# Reading a minibinder interface, swap by swap

A tyrosine stands on a strand of the target, a Bacteroidota signal peptide protein, in a site that mixes greasy loop residues with charged strand residues. Facing it is a 66-residue helical minibinder. Every structure and binding verdict here is computed rather than measured.

Target sequence: MKILYTLLLSALYILPTYSTPISNNNPDAILGNWKTSEGTAVVQIYKQGNNYYGKIVWLKEPNNPTTGKPRVDAKNSNPAKRNSPLLGLVNLRNFSFHKNNSWKDGKIYDPKSGDDYSCKITMKDPNTIEVRGYIGISLLGRTDVWKRQSNL

Starting binder: DDDDDERAERMRNAERFLRVLRRAARRSTGPLRRALRRLLRRARKLGIDFTPEEADQLIEVVEGLN

The two are predicted to dock like this:
């Protein structure tokens, strides 16, 4: 009787530790460098205060092929910003972490059009995010799949 | 290639929705028309694409505005 209880208690403490699924409720899992699906840019996601942001840290084509000069934010609605480089542009703003590996209530800026869109981001695995830009409701949108970039 | 065919289908579904949205804008007046015209412009610039099911759902929403 006493030996049986001792063995049962020991078995509980010696239970094999399973390799648990990686937690998908880590707000900071999104931090780092992410390559866009077309492979034309890398966006670095960083935290500022309680929110997440992203900036362009690499471009496949950093210079305008016609002029040889750095690519700029030429379509920006603010004329004062139209000569600012695309490298270093903050194109993701104000994302808040929500459960289920999602970052919501943010904005994505598209320098090709000069337009802002509502945006949500869902992490599918540690190295893959879905970046969904949308208008009003998330169904009216477009998703781009970004891959984690370990090296630039 | 199968990826090109799928993309073409998704683009056709997006154009189907955009036509419905344009019709809704023409039937509307005042602030609603301006909002629908802006939505149409932004949706085209975003490059929306849909499955057939997504397009049907969105079309139902737009048609319910009447």
């Amino acid at each position: 009787m006493k030996i049986l209880y001792t063995l049962l208690l020991s078995a509980l403490y010696i239970l094999p530790t399973y390799s648990t699924p990686i937690s998908n409720n880590n707000p900071d899992a999104i931090l780092g460098n992410w390559k866009t699906s077309e492979g034309t840019a890398v966006v670095q996601i960083y935290k500022q205060g309680n929110n997440y942001y992203g900036k362009i840290v690499w471009l496949k084509e950093p210079n305008n092929p016609t002029t040889g000069k750095p690519r700029v934010d030429a379509k920006n609605s603010n004329p004062a910003k139209r000569n600012s480089p695309l490298l270093g542009l903050v194109n993701l703003r104000n994302f808040s972490f929500h459960k289920n590996n999602s970052w919501k209530d943010g904005k994505i800026y598209d320098p090709k059009s000069g337009d802002d869109y509502s945006c949500k981001i869902t992490m599918k695995d540690p190295n893959t995010i879905e970046v969904r830009g949308y208008i009003g409701i998330s169904l009216l949108g477009r998703t781009d799949v970004w891959k984690r970039q370990s090296n630039l | 290639d199968d990826d090109d065919d799928e993309r073409a289908e998704r683009m056709r579904n997006a154009e189907r929705f955009l036509r419905v949205l344009r019709r809704a804008a023409r039937r509307s007046t005042g602030p609603l028309r301006r909002a629908l015209r802006r939505l149409l412009r932004r949706a085209r610039k975003l490059g929306i694409d849909f499955t057939p099911e997504e397009a049907d759902q969105l079309i139902e929403v737009v048609e319910g505005l009447n």

At the start, binder L46 rests against that tyrosine, target Y117, while binder K45 pairs with target D115. Several nonpolar binder side chains meet target I135, L139 and L140. Each candidate makes one or more swaps in the incumbent, the best design so far.

## 1. K45→R, L46→V and D49→E

Do these swaps leave the binder holding the target better or worse?

Prediction: Worse, so the starting design stays.

The candidate cannot be placed reliably. In the incumbent's second helix, K45 forms a salt bridge with target D115, and L46 nestles among target Y117, G133, I135, G141 and R142. Binder D49 only grazes the surface. Shorter valine may underfill the leucine's niche, but no swap is isolated.

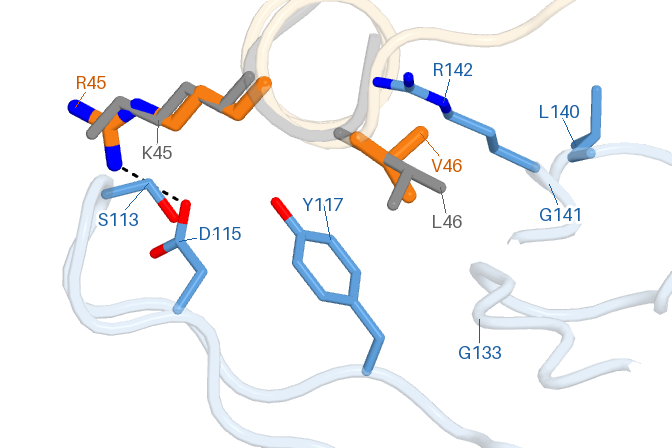
L46→V and K45→R near target D115, Y117 and R142, with old side chains gray, new ones orange and target residues blue. Each close-up shows one of several predicted models, with close polar atoms joined by dashes; only those that persist from model to model count as bonds in the text.

## 2. R42→I

Does the R42→I candidate outperform the incumbent at binding?

Prediction: No, it underperforms and is dropped.

Binder R42, on helix 2, lies against target I135 and hydrogen-bonds to the backbone of target D116. Isoleucine's side chain cannot form that bond, which may matter here, though no dependable pose shows what it does instead.

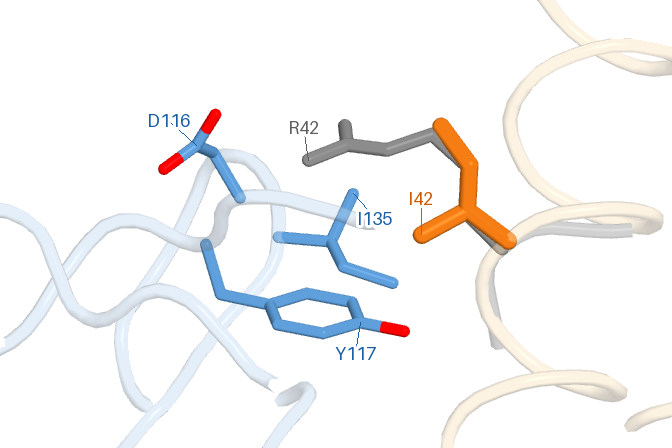
R42→I, overlaid on the earlier pose, beside target D116, Y117 and I135.

## 3. F50→M

How would you characterise the effect of F50→M on binding?

Prediction: Highly favourable. Binding improves greatly, and this becomes the incumbent.

In the loop after helix 2, F50 leans on target L140, whereas methionine merely brushes target L139. Binder K45 now nestles against target D115, and the backbone hydrogen bond of binder L46 moves from target Y117 to R142. Binder L39 loses its packing against target I135, and binder R42 its bond to target D116. Flexible methionine may let the interface resettle, but its own contacts do not explain the gain.

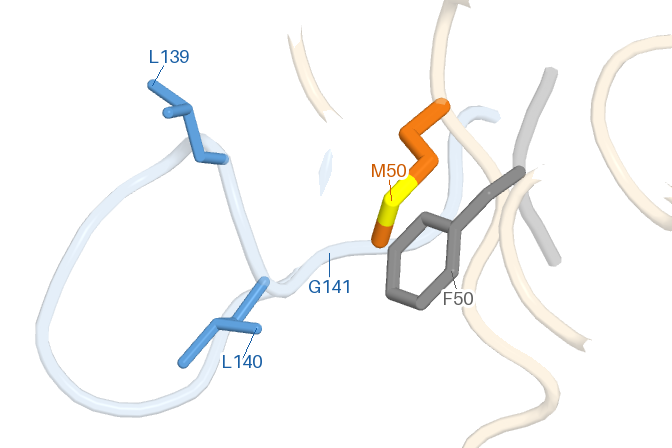
F50→M beside target L139, L140 and G141.

## 4. G47→Y, D49→Y and Q57→L

Do these swaps weaken or strengthen the binder's grip?

Prediction: They weaken it greatly, and none is kept.

In the new incumbent, loop residue D49 forms a salt bridge and a backbone hydrogen bond with target R132. Tyrosine loses these while keeping the links to target G141, R142 and T143. Binder position 47 still skims target R142, and position 57 gives up a faint touch on target L139. The missing negative charge is a plausible cause.

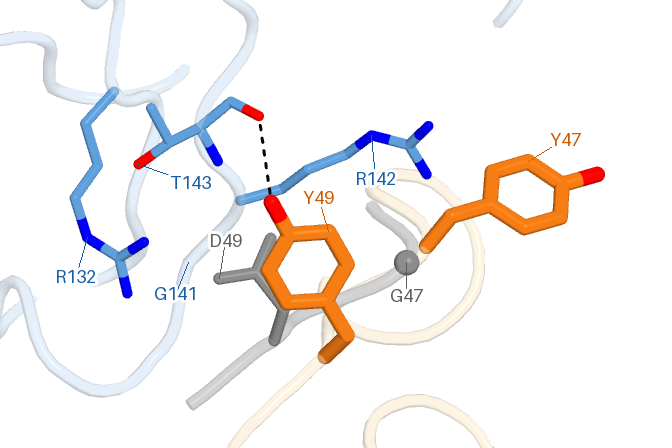
D49→Y and G47→Y beside target R132, G141, R142 and T143.

## 5. D49→H, E54→Y and Q57→R

If you ordered this candidate, should you expect better or worse binding?

Prediction: Far worse, so the incumbent stays.

No trustworthy complex emerges. Histidine replaces the aspartate paired with target R132, while the helix 3 swaps alter residues beside target L139. Removing two acids and adding an arginine may suit the target's arginine-bearing strands poorly.

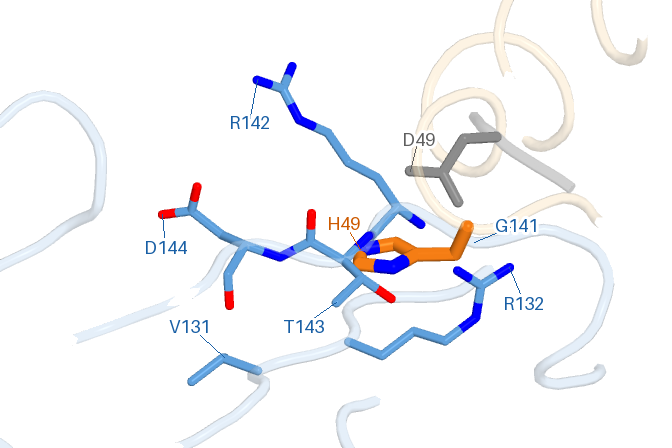
D49→H, overlaid on the earlier pose, near target R132, G141, R142 and T143.

## 6. A43→L, V61→A and G64→A

Are these swaps harmful or helpful to the complex?

Prediction: Helpful, and all three carry forward.

On helix 2, A43 scarcely reaches target I135. Leucine settles against both I135 and L140, although binder L39 loses its packing on the latter. Binder positions 61 and 64 make no lasting target contact. Better coverage of the greasy patch is a likely explanation, though alanine in place of glycine could also steady helix 3.

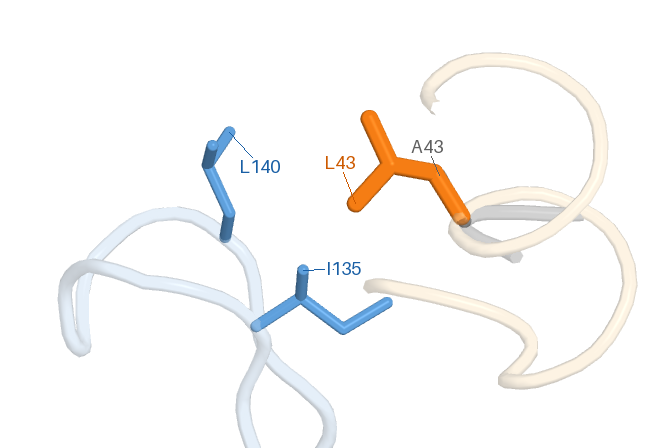
A43→L beside target I135 and L140.

## 7. L43→Q, E54→R and L58→R

Is binding better or worse with these swaps?

Prediction: Much worse, and the incumbent stands.

The incumbent's L43 covers target I135 and L140, while its E54 and L58 lie against target L139, with L58 also reaching L140. The candidate finds no convincing position. Replacing two leucines with polar or charged groups probably spoils this nonpolar contact surface.

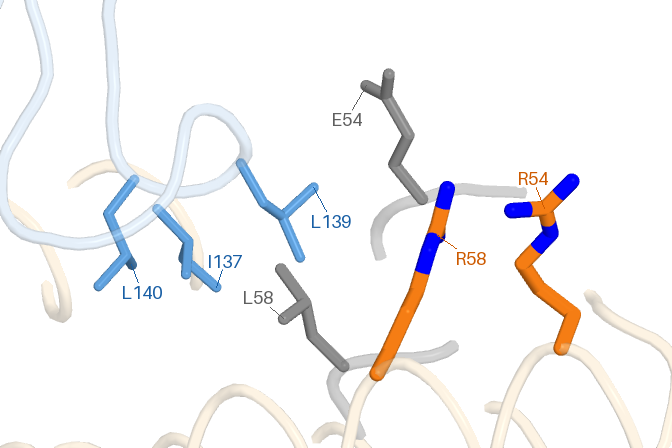
L58→R and E54→R near target I137, L139 and L140.

## 8. L46→F

Does L46→F beat the incumbent at binding?

Prediction: No, it does worse, so leucine stays.

Phenylalanine keeps the leucine's target neighbours, Y117, Y134, I135, G141 and R142, and adds G133 and a backbone hydrogen bond to R142. However, binder K45 loses target S113 and D115, salt bridge included. The bulkier ring may fit only at its neighbour's expense.

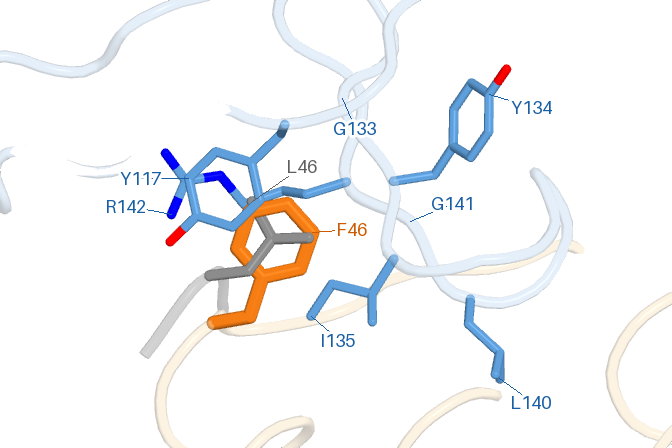
L46→F among target Y117, G133, Y134, I135 and R142.

## 9. R10→K

What effect does R10→K have on binding?

Prediction: Neutral. Binding is about the same, and the incumbent keeps R10.

This helix 1 arginine sits near target R132, another positive charge. Lysine has no persistent target contact. Ending that close approach brings no clear gain, suggesting that the repulsion costs little.

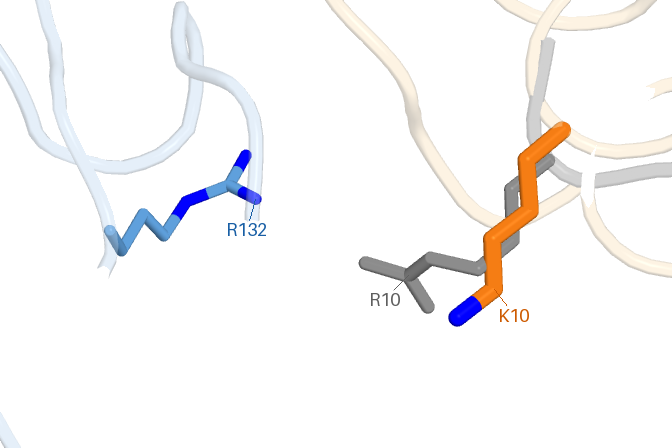
R10→K near target R132.

## 10. R42→L, K45→G and L46→F

Do these swaps loosen or tighten the hold on the target?

Prediction: They loosen it and are discarded.

Leucine at 42 still meets target I135, and phenylalanine occupies the niche by target Y117. Glycine forfeits the lysine's contacts with target S113 and D115, while binder L43 slips off target I135. As in candidate 8, a lost salt bridge accompanies the decline and may contribute.

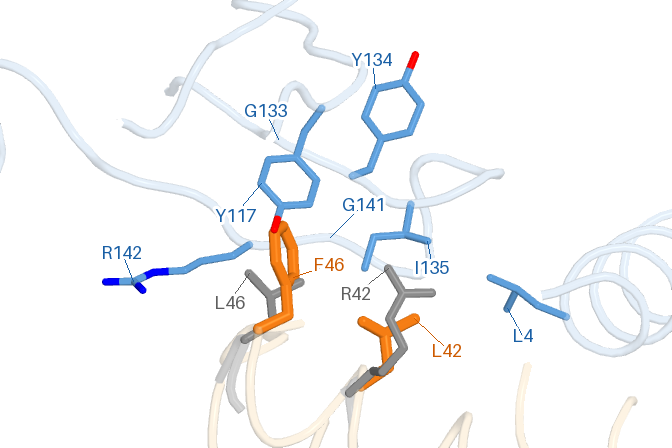
L46→F and R42→L near target Y117, I135 and R142, with the old binder overlaid on the new pose.

## 11. L46→T

Suppose you are considering an order for L46→T: does it bind better or worse?

Prediction: Worse. Binding drops, and leucine remains.

Threonine touches and hydrogen-bonds to target Y117, but gives up packing against target Y134, I135, G141 and R142. Binder K45 also leaves target S113. A new hydrogen bond apparently cannot repay the loss of leucine's broad fit.

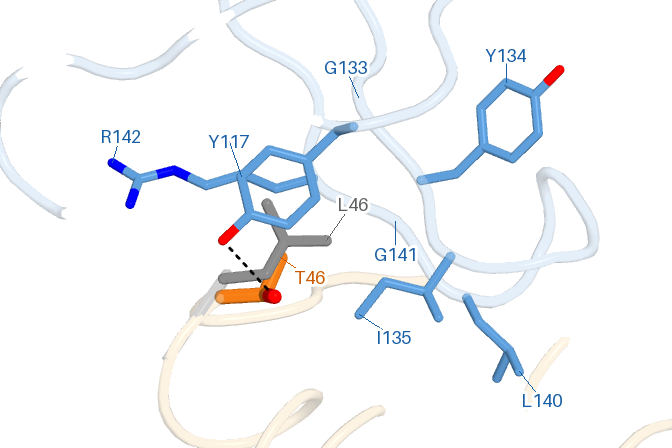
L46→T among target Y117, Y134, I135, G141 and R142.

## 12. L43→G, M50→S and E60→R

Do these swaps harm or help the complex?

Prediction: They harm it severely, and the incumbent holds.

The bound arrangement is uncertain. Glycine removes the side chain covering target I135 and L140 and may destabilise helix 2. Serine replaces a methionine that grazes target L139, while binder E60 has no regular partner on the target. Their separate effects are unknown.

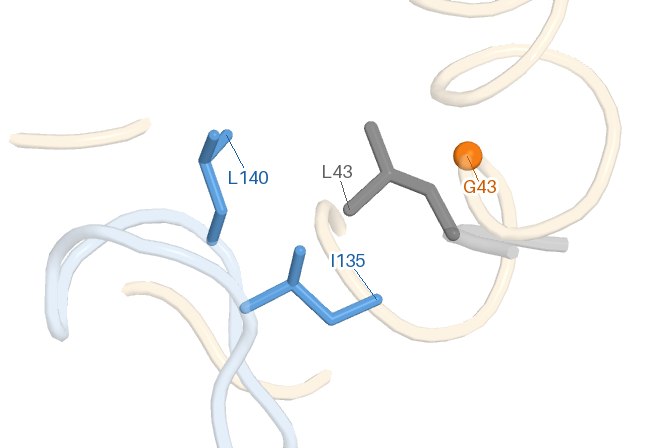
L43→G, overlaid on the earlier pose, beside target I135 and L140.

## 13. R10→F

Does R10→F leave binding better or worse than the incumbent's?

Prediction: Far worse, so arginine stays.

The swap removes a positive charge near target R132, yet the candidate has no reliable pose. The contacts do not explain this. Since lysine is tolerated, this part of helix 1 may need a flexible, polar side chain.

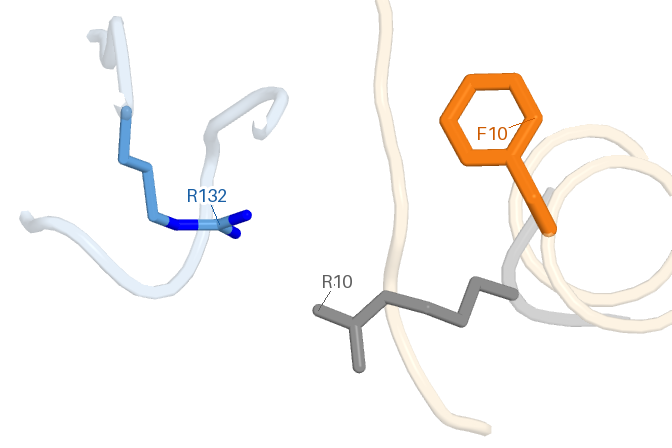
R10→F, overlaid on the earlier pose, near target R132.

## 14. R42→H

Does R42→H outdo the incumbent at binding?

Prediction: No, they perform alike, and R42 is retained.

Arginine rests on target I135, whereas histidine only brushes it, and binder K45 loses its touch on target S113. Neither contact seems decisive in this incumbent.

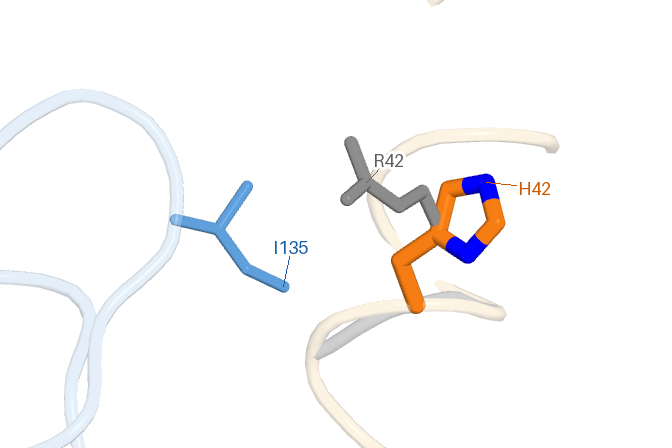
R42→H beside target I135, with the old binder overlaid on the new pose.

## 15. D49→T

How does D49→T affect binding?

Prediction: Unfavourably. Binding suffers, and aspartate stays.

Threonine preserves the backbone-to-backbone hydrogen bond with target G141. It loses the salt bridge to target R132, the hydrogen bonds to R132 and T143, and the packing against R142. Binder R7 and R10 also cease to crowd the target's arginines, without rescuing the result. This lone swap supports the inference that the aspartate's polar network matters.

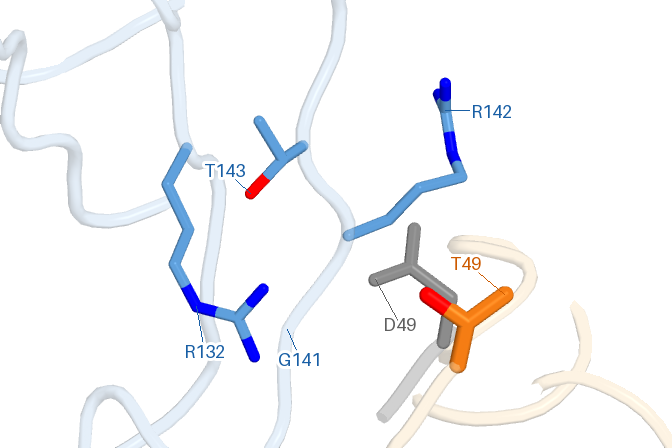
D49→T beside target R132, G141, R142 and T143.

## 16. D1→S, R22→E and P52→A

Would you say these swaps weaken or strengthen the grip?

Prediction: They strengthen it, and all three enter the incumbent.

The positions lie at the binder's N-terminus, in helix 1 and in helix 3. None touches the target consistently before or after, so contacts offer no explanation. Altered charge balance or helix behaviour is possible, but no individual swap can take credit.

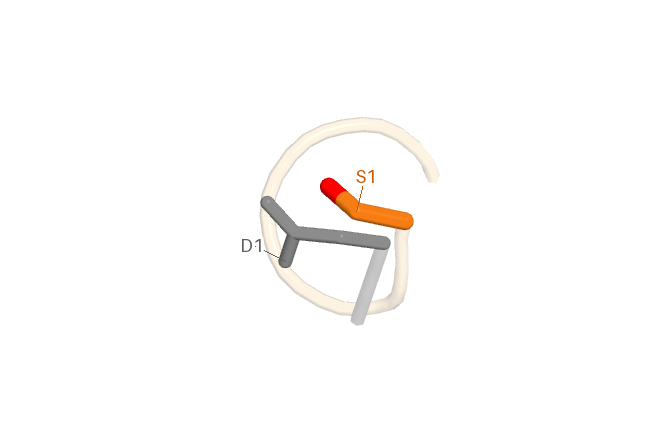
D1→S, with no target residue close enough to draw.

## 17. L39→E, L43→K and L46→V

Before ordering this candidate, would you expect it to bind better or worse?

Prediction: Much worse, so it is set aside.

All three incumbent leucines face target I135 from helix 2, L39 only lightly. Binder L43 also covers target L140, and binder L46 fills the niche by target Y117. The candidate cannot be docked convincingly, plausibly because it offers charges and a shorter side chain to a greasy surface.

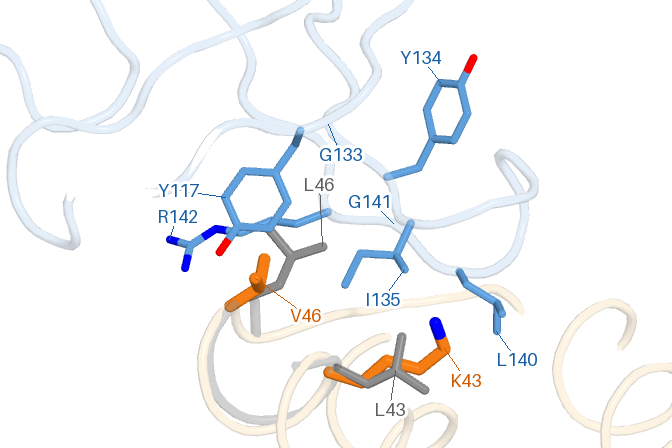
L46→V and L43→K, overlaid on the earlier pose, near target Y117, I135 and L140.

## 18. N13→L, R42→I and I48→F

Is this combination harmful or helpful to the complex?

Prediction: Very harmful, and the incumbent remains.

Binder position 13 stays off the target, and position 42 still meets target I135. In the loop, phenylalanine at 48 trades target G141 for L140. Binder F17 loses target L140 and binder L43 loses target I135, although binder R10 and D49 gain contacts with target T143 and R142, respectively. The ring may crowd its neighbours, but R42→I also hurts alone in candidate 2.

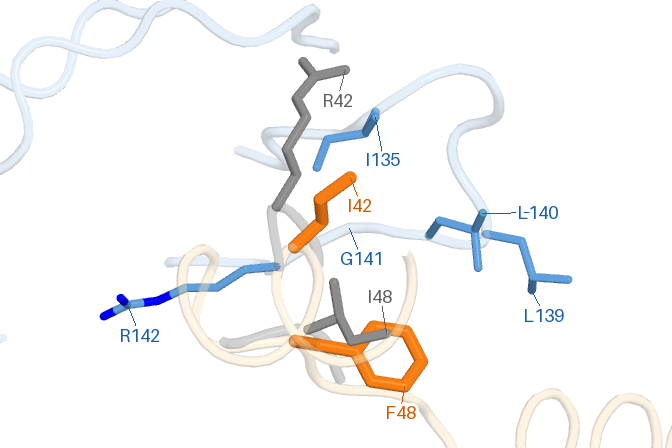
I48→F and R42→I near target I135, L140 and G141.

## What this target wants from a binder

The best design overall is candidate 16: SDDDDERAERMRNAERFLRVLERAARRSTGPLRRALRRLLRRLRKLGIDMTAEEADQLIEAVEALN

It carries D1→S, R22→E, A43→L, F50→M, P52→A, V61→A and G64→A. Its interface is confidently modelled, and its predicted binding is far better than the starting design's.

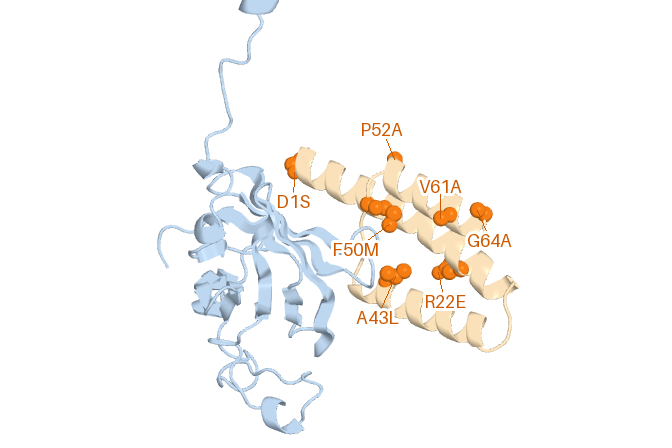
The final complex, with the target pale blue, the binder pale orange and side chains that differ from the start as orange spheres.

The predictions favour a well-fitted nonpolar centre. Leucine at binder position 46 suits the niche by target Y117 better than phenylalanine or threonine. Leucine at 43 spans target I135 and L140, while binder F17 covers target L140, and binder E54 and L58 meet target L139.

Around that centre, they favour complementary charges: binder D49 against target R132, and binder K45 against target D115. Methionine is preferred to phenylalanine at binder position 50 despite little direct contact. Position 10 accepts arginine or lysine, and position 42 arginine or histidine.

The predictions argue against removing either salt bridge, resizing L46, putting phenylalanine at 10 or isoleucine at 42, and combinations that replace the interface leucines with polar or charged residues.